Substitutions in a minibinder against a DUF4232 domain-containing protein

The target is a DUF4232 domain-containing protein from Actinomycetes.

Target sequence: MLRSTLRGTTATTAAMAATVATVTALGGAATASAAPQTPTCHVSGLRASLSDKGGHQNGMSHEGTVLALTNTSGRTCALRGYPGLQLEDTRHKAVDTITSWGSTYFVPDPGKRTLVLKPGGSAEAALAWAHADAPRMVQAGYLRVTPPASRDHLTIPFEKTVTNGQLSVTALAYGIDVS

Starting binder sequence: QNFLFYLAQAGEDEEAFRRLFQAFRRYYRRRRDRGDEELERLVEAFLQQLAQFFGEDSEDDFWAFLQ

Modelled complex:
Amino acid sequence: MLRSTLRGTTATTAAMAATVATVTALGGAATASAAPQTPTCHVSGLRASLSDKGGHQNGMSHEGTVLALTNTSGRTCALRGYPGLQLEDTRHKAVDTITSWGSTYFVPDPGKRTLVLKPGGSAEAALAWAHADAPRMVQAGYLRVTPPASRDHLTIPFEKTVTNGQLSVTALAYGIDVS
Amino acid sequence: QNFLFYLAQAGEDEEAFRRLFQAFRRYYRRRRDRGDEELERLVEAFLQQLAQFFGEDSEDDFWAFLQ
């Protein structure tokens, strides 16, 4: 039926209504208050860390950890979405990396939402990978983490054996529940 | 460079999309430090087309995924 065609054409054109340019004519404050007043967290104001909070994630040749991005900027900033990931070997050389977005082996994807981080606040994502033998095994030494909307990254130690150079990552949330 | 054509072909095929995205990412990463204006236009067009399929909310995610 033509319904799927209409969905494809009409739904995408509604994106023009999401423009920020419409805020100038409002008598009501709702649209102005919805305008992005909180700047996006820039990589220079973030610190990345890994932790086994909630216990070590391990089983069936899979391993996982929690990635935290902490606001160190002294200003409130916002994050939304999935971080970009890039493995490095022990000499800081980029290694071909495959990222899967959504639920990890251990943690269901919390889904995207806008996080407002006050100074010292953190956004968290779950990471997981396999370490079973396969034709392509990556001996990682570091992980580059690119926040959403950034062209730049943070680099942290990550001494893991990663099957096929493949990582899975959830959306950023205020907290990851590993329990 | 025919990435936009291949993206249209990958439509509802999740595996074909994954292969295309990884190929584009490898292409981008080899060239991103050269200050190439044509590369920048290609990336912008690619991400705008992805945003049409996945929603405008996804563009920042794909930027991060390319890095």

All structures and effects on binding are computed predictions, and none has been tested by experiment.

Step 1. The binder substitutions R18->Q, Q22->N and W63->I together improve predicted binding. Q18 packs against target S100 and hydrogen-bonds to it, whereas R18 has no stable partner. The shorter N22 keeps the packing on target I98 and adds a hydrogen bond to the backbone of target T99. I63 only grazes target R151, on which W63 rests. The binder also shifts, letting its R25 bond to the backbone of target L85. The new hydrogen bonds plausibly help, although no substitution is tested alone. All three are carried forward in the parent sequence, the best design so far.

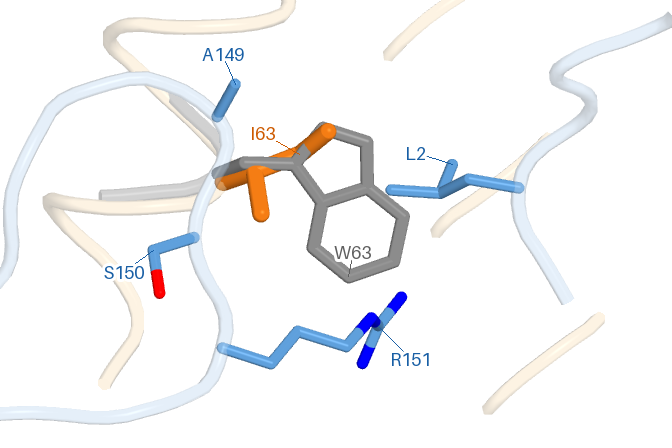
W63->I beside target A149, S150 and R151, with the old side chain in gray, the new one in orange and target residues in blue. Each close-up shows one of several predicted models, with close polar atoms joined by dashes; some don't hold up in repeat predictions, and the text doesn't count them.

Step 2. D61->I with Q67->D is computed to be strongly unfavorable, and no reliable complex is obtained. In the parent sequence, D61 forms a salt bridge with target K112 and a hydrogen bond to the backbone of target Y82. An isoleucine side chain can make neither. Shortening Q67 may also cost its packing against target T146 and R151.

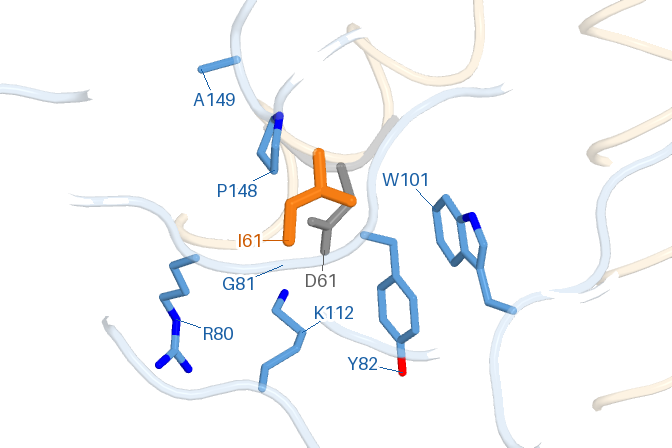
D61->I on the parent pose, near target Y82, W101 and K112.

Step 3. The variant with R25->H, D57->Y and D60->A is far inferior by the score. It cannot be placed with confidence, so only the old contacts offer clues. R25 hydrogen-bonds to target L85 and Q86, D57 pairs with target R80 and K112, and D60 lies against target P148 and A149. Removing two carboxylates near these basic loops is a likely cost, but the histidine may contribute.

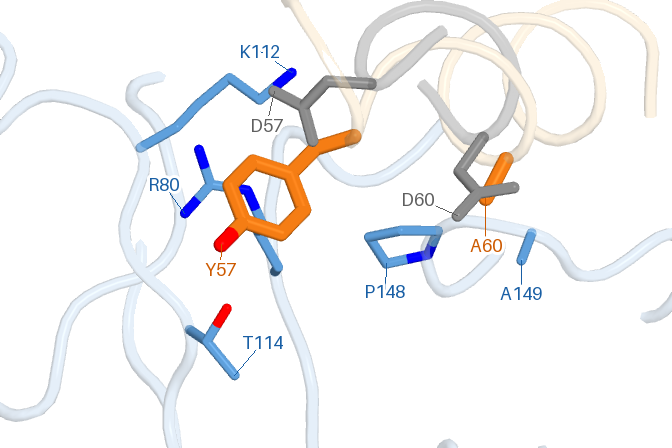
D57->Y and D60->A on the parent pose, near target R80, K112, P148 and A149.

Step 4. R25->F alone sharply reduces predicted binding and leaves the binding mode uncertain. Phenylalanine cannot reproduce the arginine's hydrogen bonds to target Q86 and the backbone of target L85. Either their loss or a poor fit of the rigid ring could be responsible, and this step does not distinguish the two.

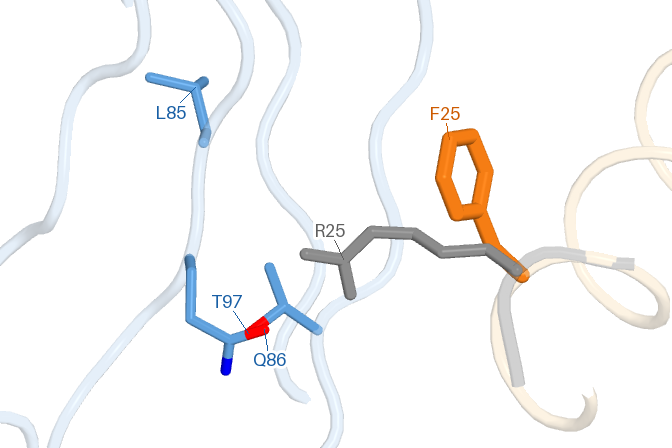
R25->F on the parent pose, near target L85, Q86 and T97.

Step 5. Combining D60->W and F62->M is computed to be unfavorable. W60 loses the aspartate's packing and its backbone hydrogen bond to target A149, while M62 gives up a marginal contact with target W101. In the shifted pose, binder E56 reaches target K112, but binder D57 loses its salt bridges, and binder D61 bonds to target A149 instead of Y82. The bulky indole may displace this acidic stretch of helix 4.

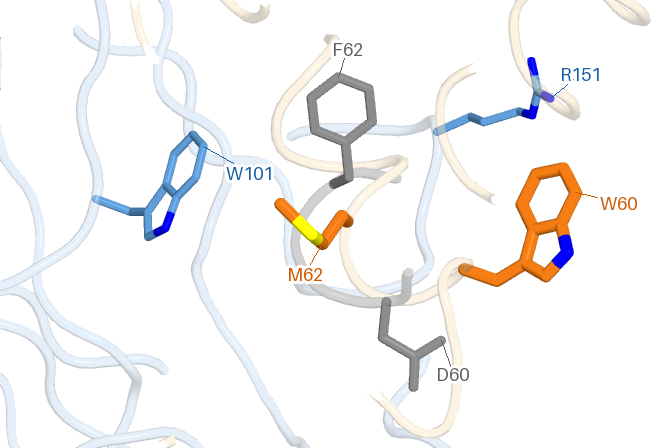
D60->W and F62->M with target W101 and R151, the parent overlaid on the new pose.

Step 6. With D60->Y and Q67->D, predicted binding is greatly reduced. No dependable pose emerges. Tyrosine may be too large where D60 meets the backbone of target A149. However, Q67->D also appears in step 2 and could account for part of both losses.

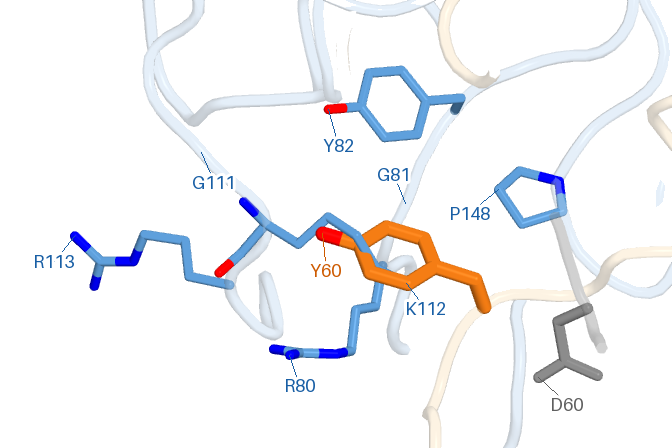
D60->Y on the parent pose, near target R80, Y82, K112 and P148.

Step 7. The single substitution Y28->E is far inferior by the score. Y28 only brushes target R151, and the variant has no trustworthy pose, so the contacts do not explain the loss. The ring may instead support the binder's own fold.

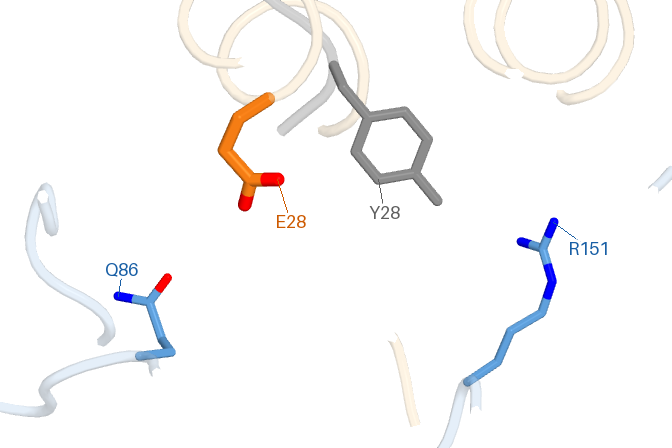
Y28->E on the parent pose, near target Q86 and R151.

Step 8. N22->W, E40->V and I63->F are jointly computed to be very unfavorable, with no well-defined complex. E40 and I63 make only glancing contacts, whereas N22 fits against target I98 and bonds to the backbone of target T99. Tryptophan probably cannot copy that close polar fit, though its effect is not isolated.

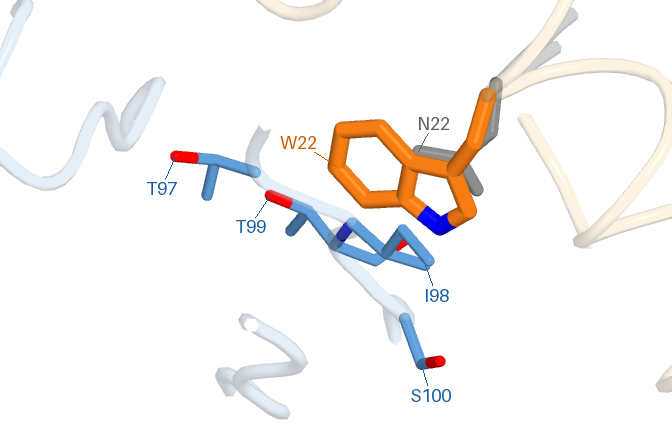
N22->W on the parent pose, near target T97, I98, T99 and S100.

Step 9. R25->L alone is superior by the score and enters the parent sequence. Leucine gives up the hydrogen bonds to target L85 and Q86 and makes no lasting contact of its own. The binder shifts so that its F17 and Q18 pack against target W101 and its R26 against target D96. Its R29 also moves clear of the like-charged target R144. The gain therefore seems indirect. Because the arginine's bonds are dispensable, the loss in step 4 more likely reflects the size or shape of phenylalanine.

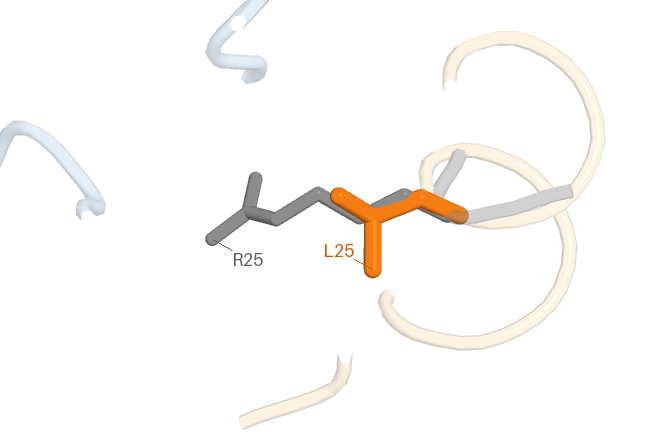
R25->L with the parent overlaid on the new pose and no target residue near enough to draw.

Step 10. D60->L plus I63->V greatly reduces predicted binding. L60 keeps the backbone hydrogen bond and packing with target A149 but loses target P148. The smaller V63 retains target R151 but loses target A149, and the pose shifts. These modest changes explain the large drop only partly, and the missing negative charge at binder position 60 may also matter.

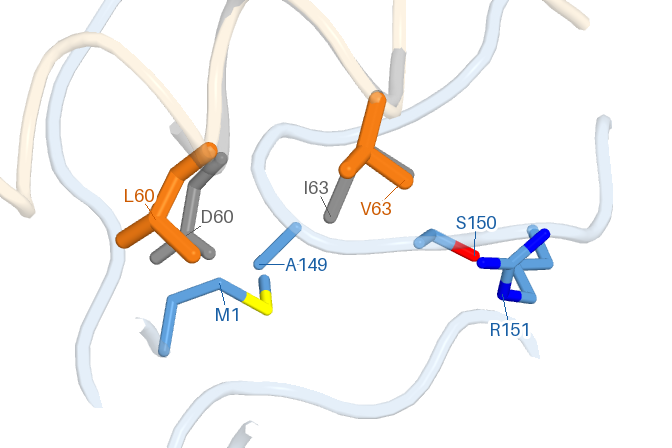
D60->L and I63->V with target A149, S150 and R151, the parent overlaid on the new pose.

Step 11. Pairing D60->F with I63->V gives a design far inferior by the score. Its placement is unresolved, so the fate of the contacts with target P148, A149 and R151 is unknown. Every replacement of binder D60 so far accompanies a loss, which suggests a preference for aspartate, although each comes with other substitutions.

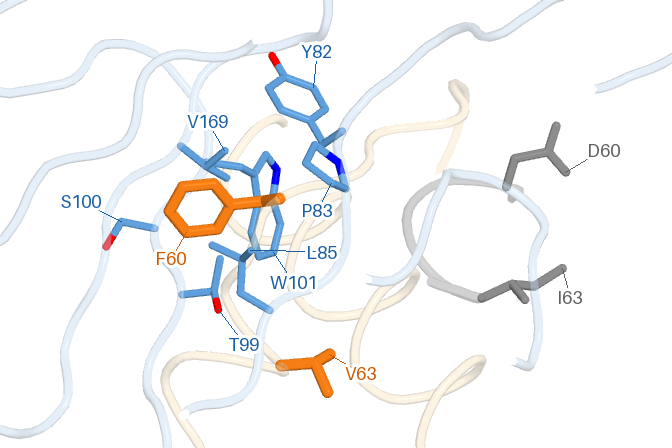
D60->F and I63->V on the parent pose, with target Y82, P83, L85 and W101.

Step 12. E14->I and F65->L together are computed to be highly unfavorable and yield no credible pose. E14 scarcely reaches target W101, but F65 packs against the rings of both target Y82 and W101. Leucine is hydrophobic yet lacks a flat aromatic face, making it the more likely cause.

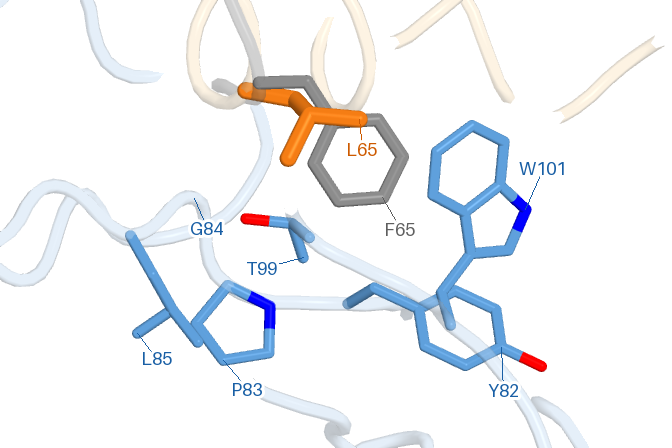
F65->L on the parent pose, near target Y82, P83 and W101.

Step 13. Predicted binding is much reduced by N22->M, R31->K and E56->Y, and the model does not settle on a complex. Neither R31 nor E56 has a persistent target partner in the parent sequence. Methionine lacks the amide with which N22 can bond to the backbone of target T99, so, as in step 8, suspicion falls on binder position 22.

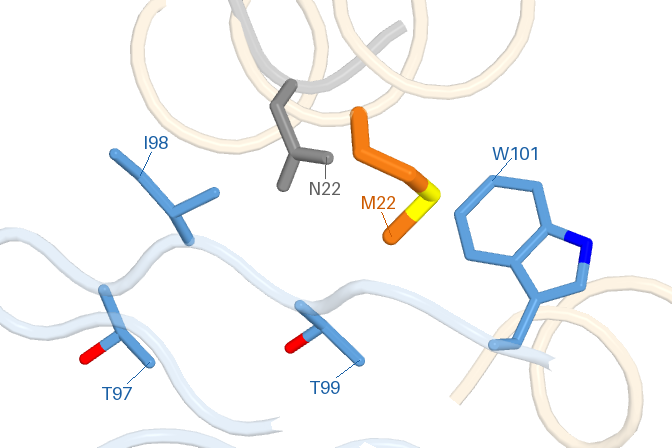
N22->M on the parent pose, near target T97, I98, T99 and W101.

Step 14. L20->M with L50->V is computed to be favorable, and both join the parent sequence. These positions, in binder helices 2 and 3, have no consistent target contact before or after. The pose adjusts and brings binder F62 against target W101. Repacking within the binder may present this ring better, but the two substitutions cannot be credited separately.

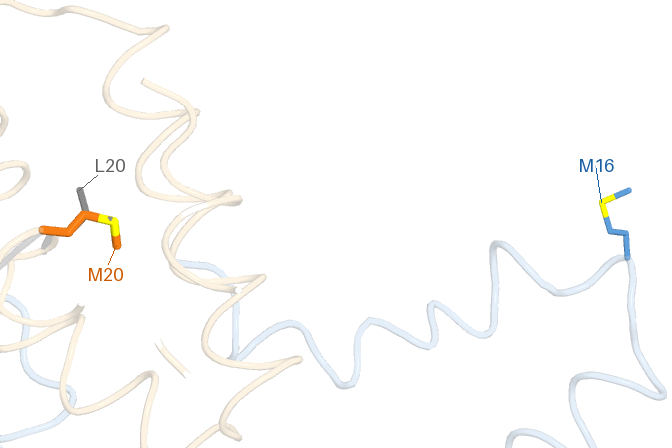
L20->M with target M16.

Step 15. The combination F5->A, E15->A and R29->L is far inferior by the score, with no convincing pose. By this stage R29 hydrogen-bonds to target Q86 and the backbone of target L85, the former partners of binder R25, and a leucine side chain cannot do so. F5 and E15 do not steadily engage the target, though truncating F5 could weaken the binder's fold.

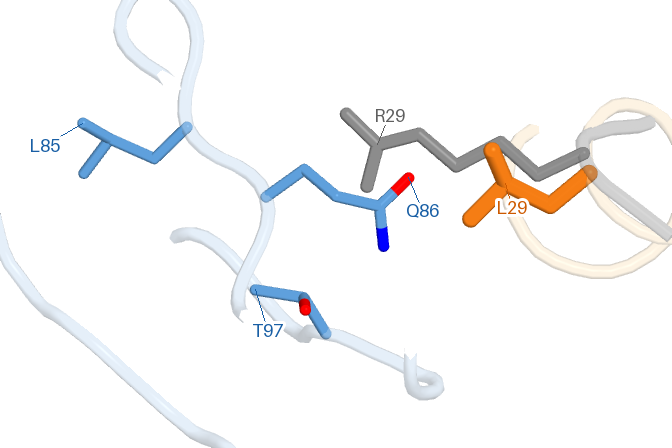
R29->L on the parent pose, near target L85, Q86 and T97.

Step 16. Q18->R and L25->R, which restore two starting residues, strongly reduce predicted binding. The binder adopts a different pose in which R25 regains its bonds to target L85 and Q86. R18 merely skims target M16 and I98, losing the glutamine's packing on target W101 and its hydrogen bond to that residue's backbone. The recovered bonds apparently do not compensate.

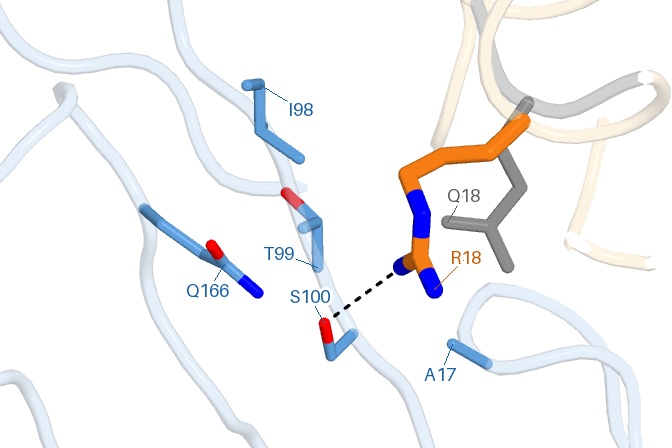
Q18->R with target I98, T99 and S100, the parent overlaid on the new pose.

The best design is that of step 14, which carries R18->Q, L20->M, Q22->N, R25->L, L50->V and W63->I. It is far superior to the start by the score, and its interface is predicted with confidence.

Final binder sequence: QNFLFYLAQAGEDEEAFQRMFNAFLRYYRRRRDRGDEELERLVEAFLQQVAQFFGEDSEDDFIAFLQ

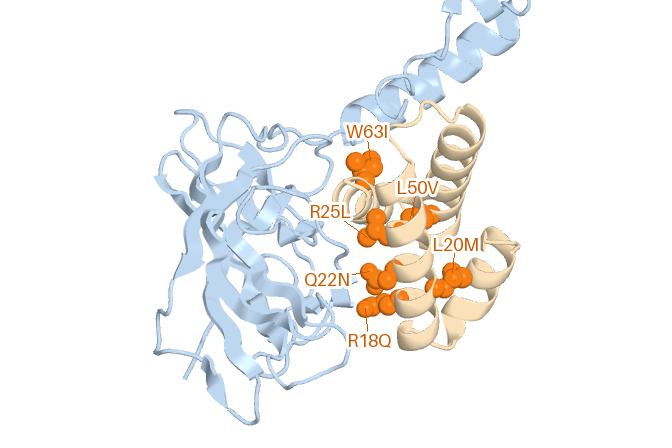
The final complex, with the target in pale blue, the binder in pale orange and side chains that differ from the start as orange spheres.

The predictions favor a binder that gathers the aromatic rings of F17, F21, F62 and F65 around target W101, with F65 also covering target Y82 and P83. On binder helix 2, they favor the amides Q18 and N22 for bonding to the target backbone, R26 and R30 opposite target D96, and R29 at target L85 and Q86. At binder position 25, leucine is preferred to arginine, and both are much preferred to phenylalanine. Outside the direct contacts, the binder pair M20 and V50 is favored.

On binder helix 4, the preferred pattern is acidic and then nonpolar: D57 and D61 face the basic patch of target R80 and K112, D60 meets target A149, and I63 and A64 pack against target A149, R151 and T146, with binder Q67 closing the contact. The predictions argue against glutamate at binder position 28. They also argue against removing the binder's interface aspartates, shortening Q67 to aspartate, replacing N22 or R29 with hydrophobic residues, or losing the ring of F65, although these cautions rest on steps with several substitutions.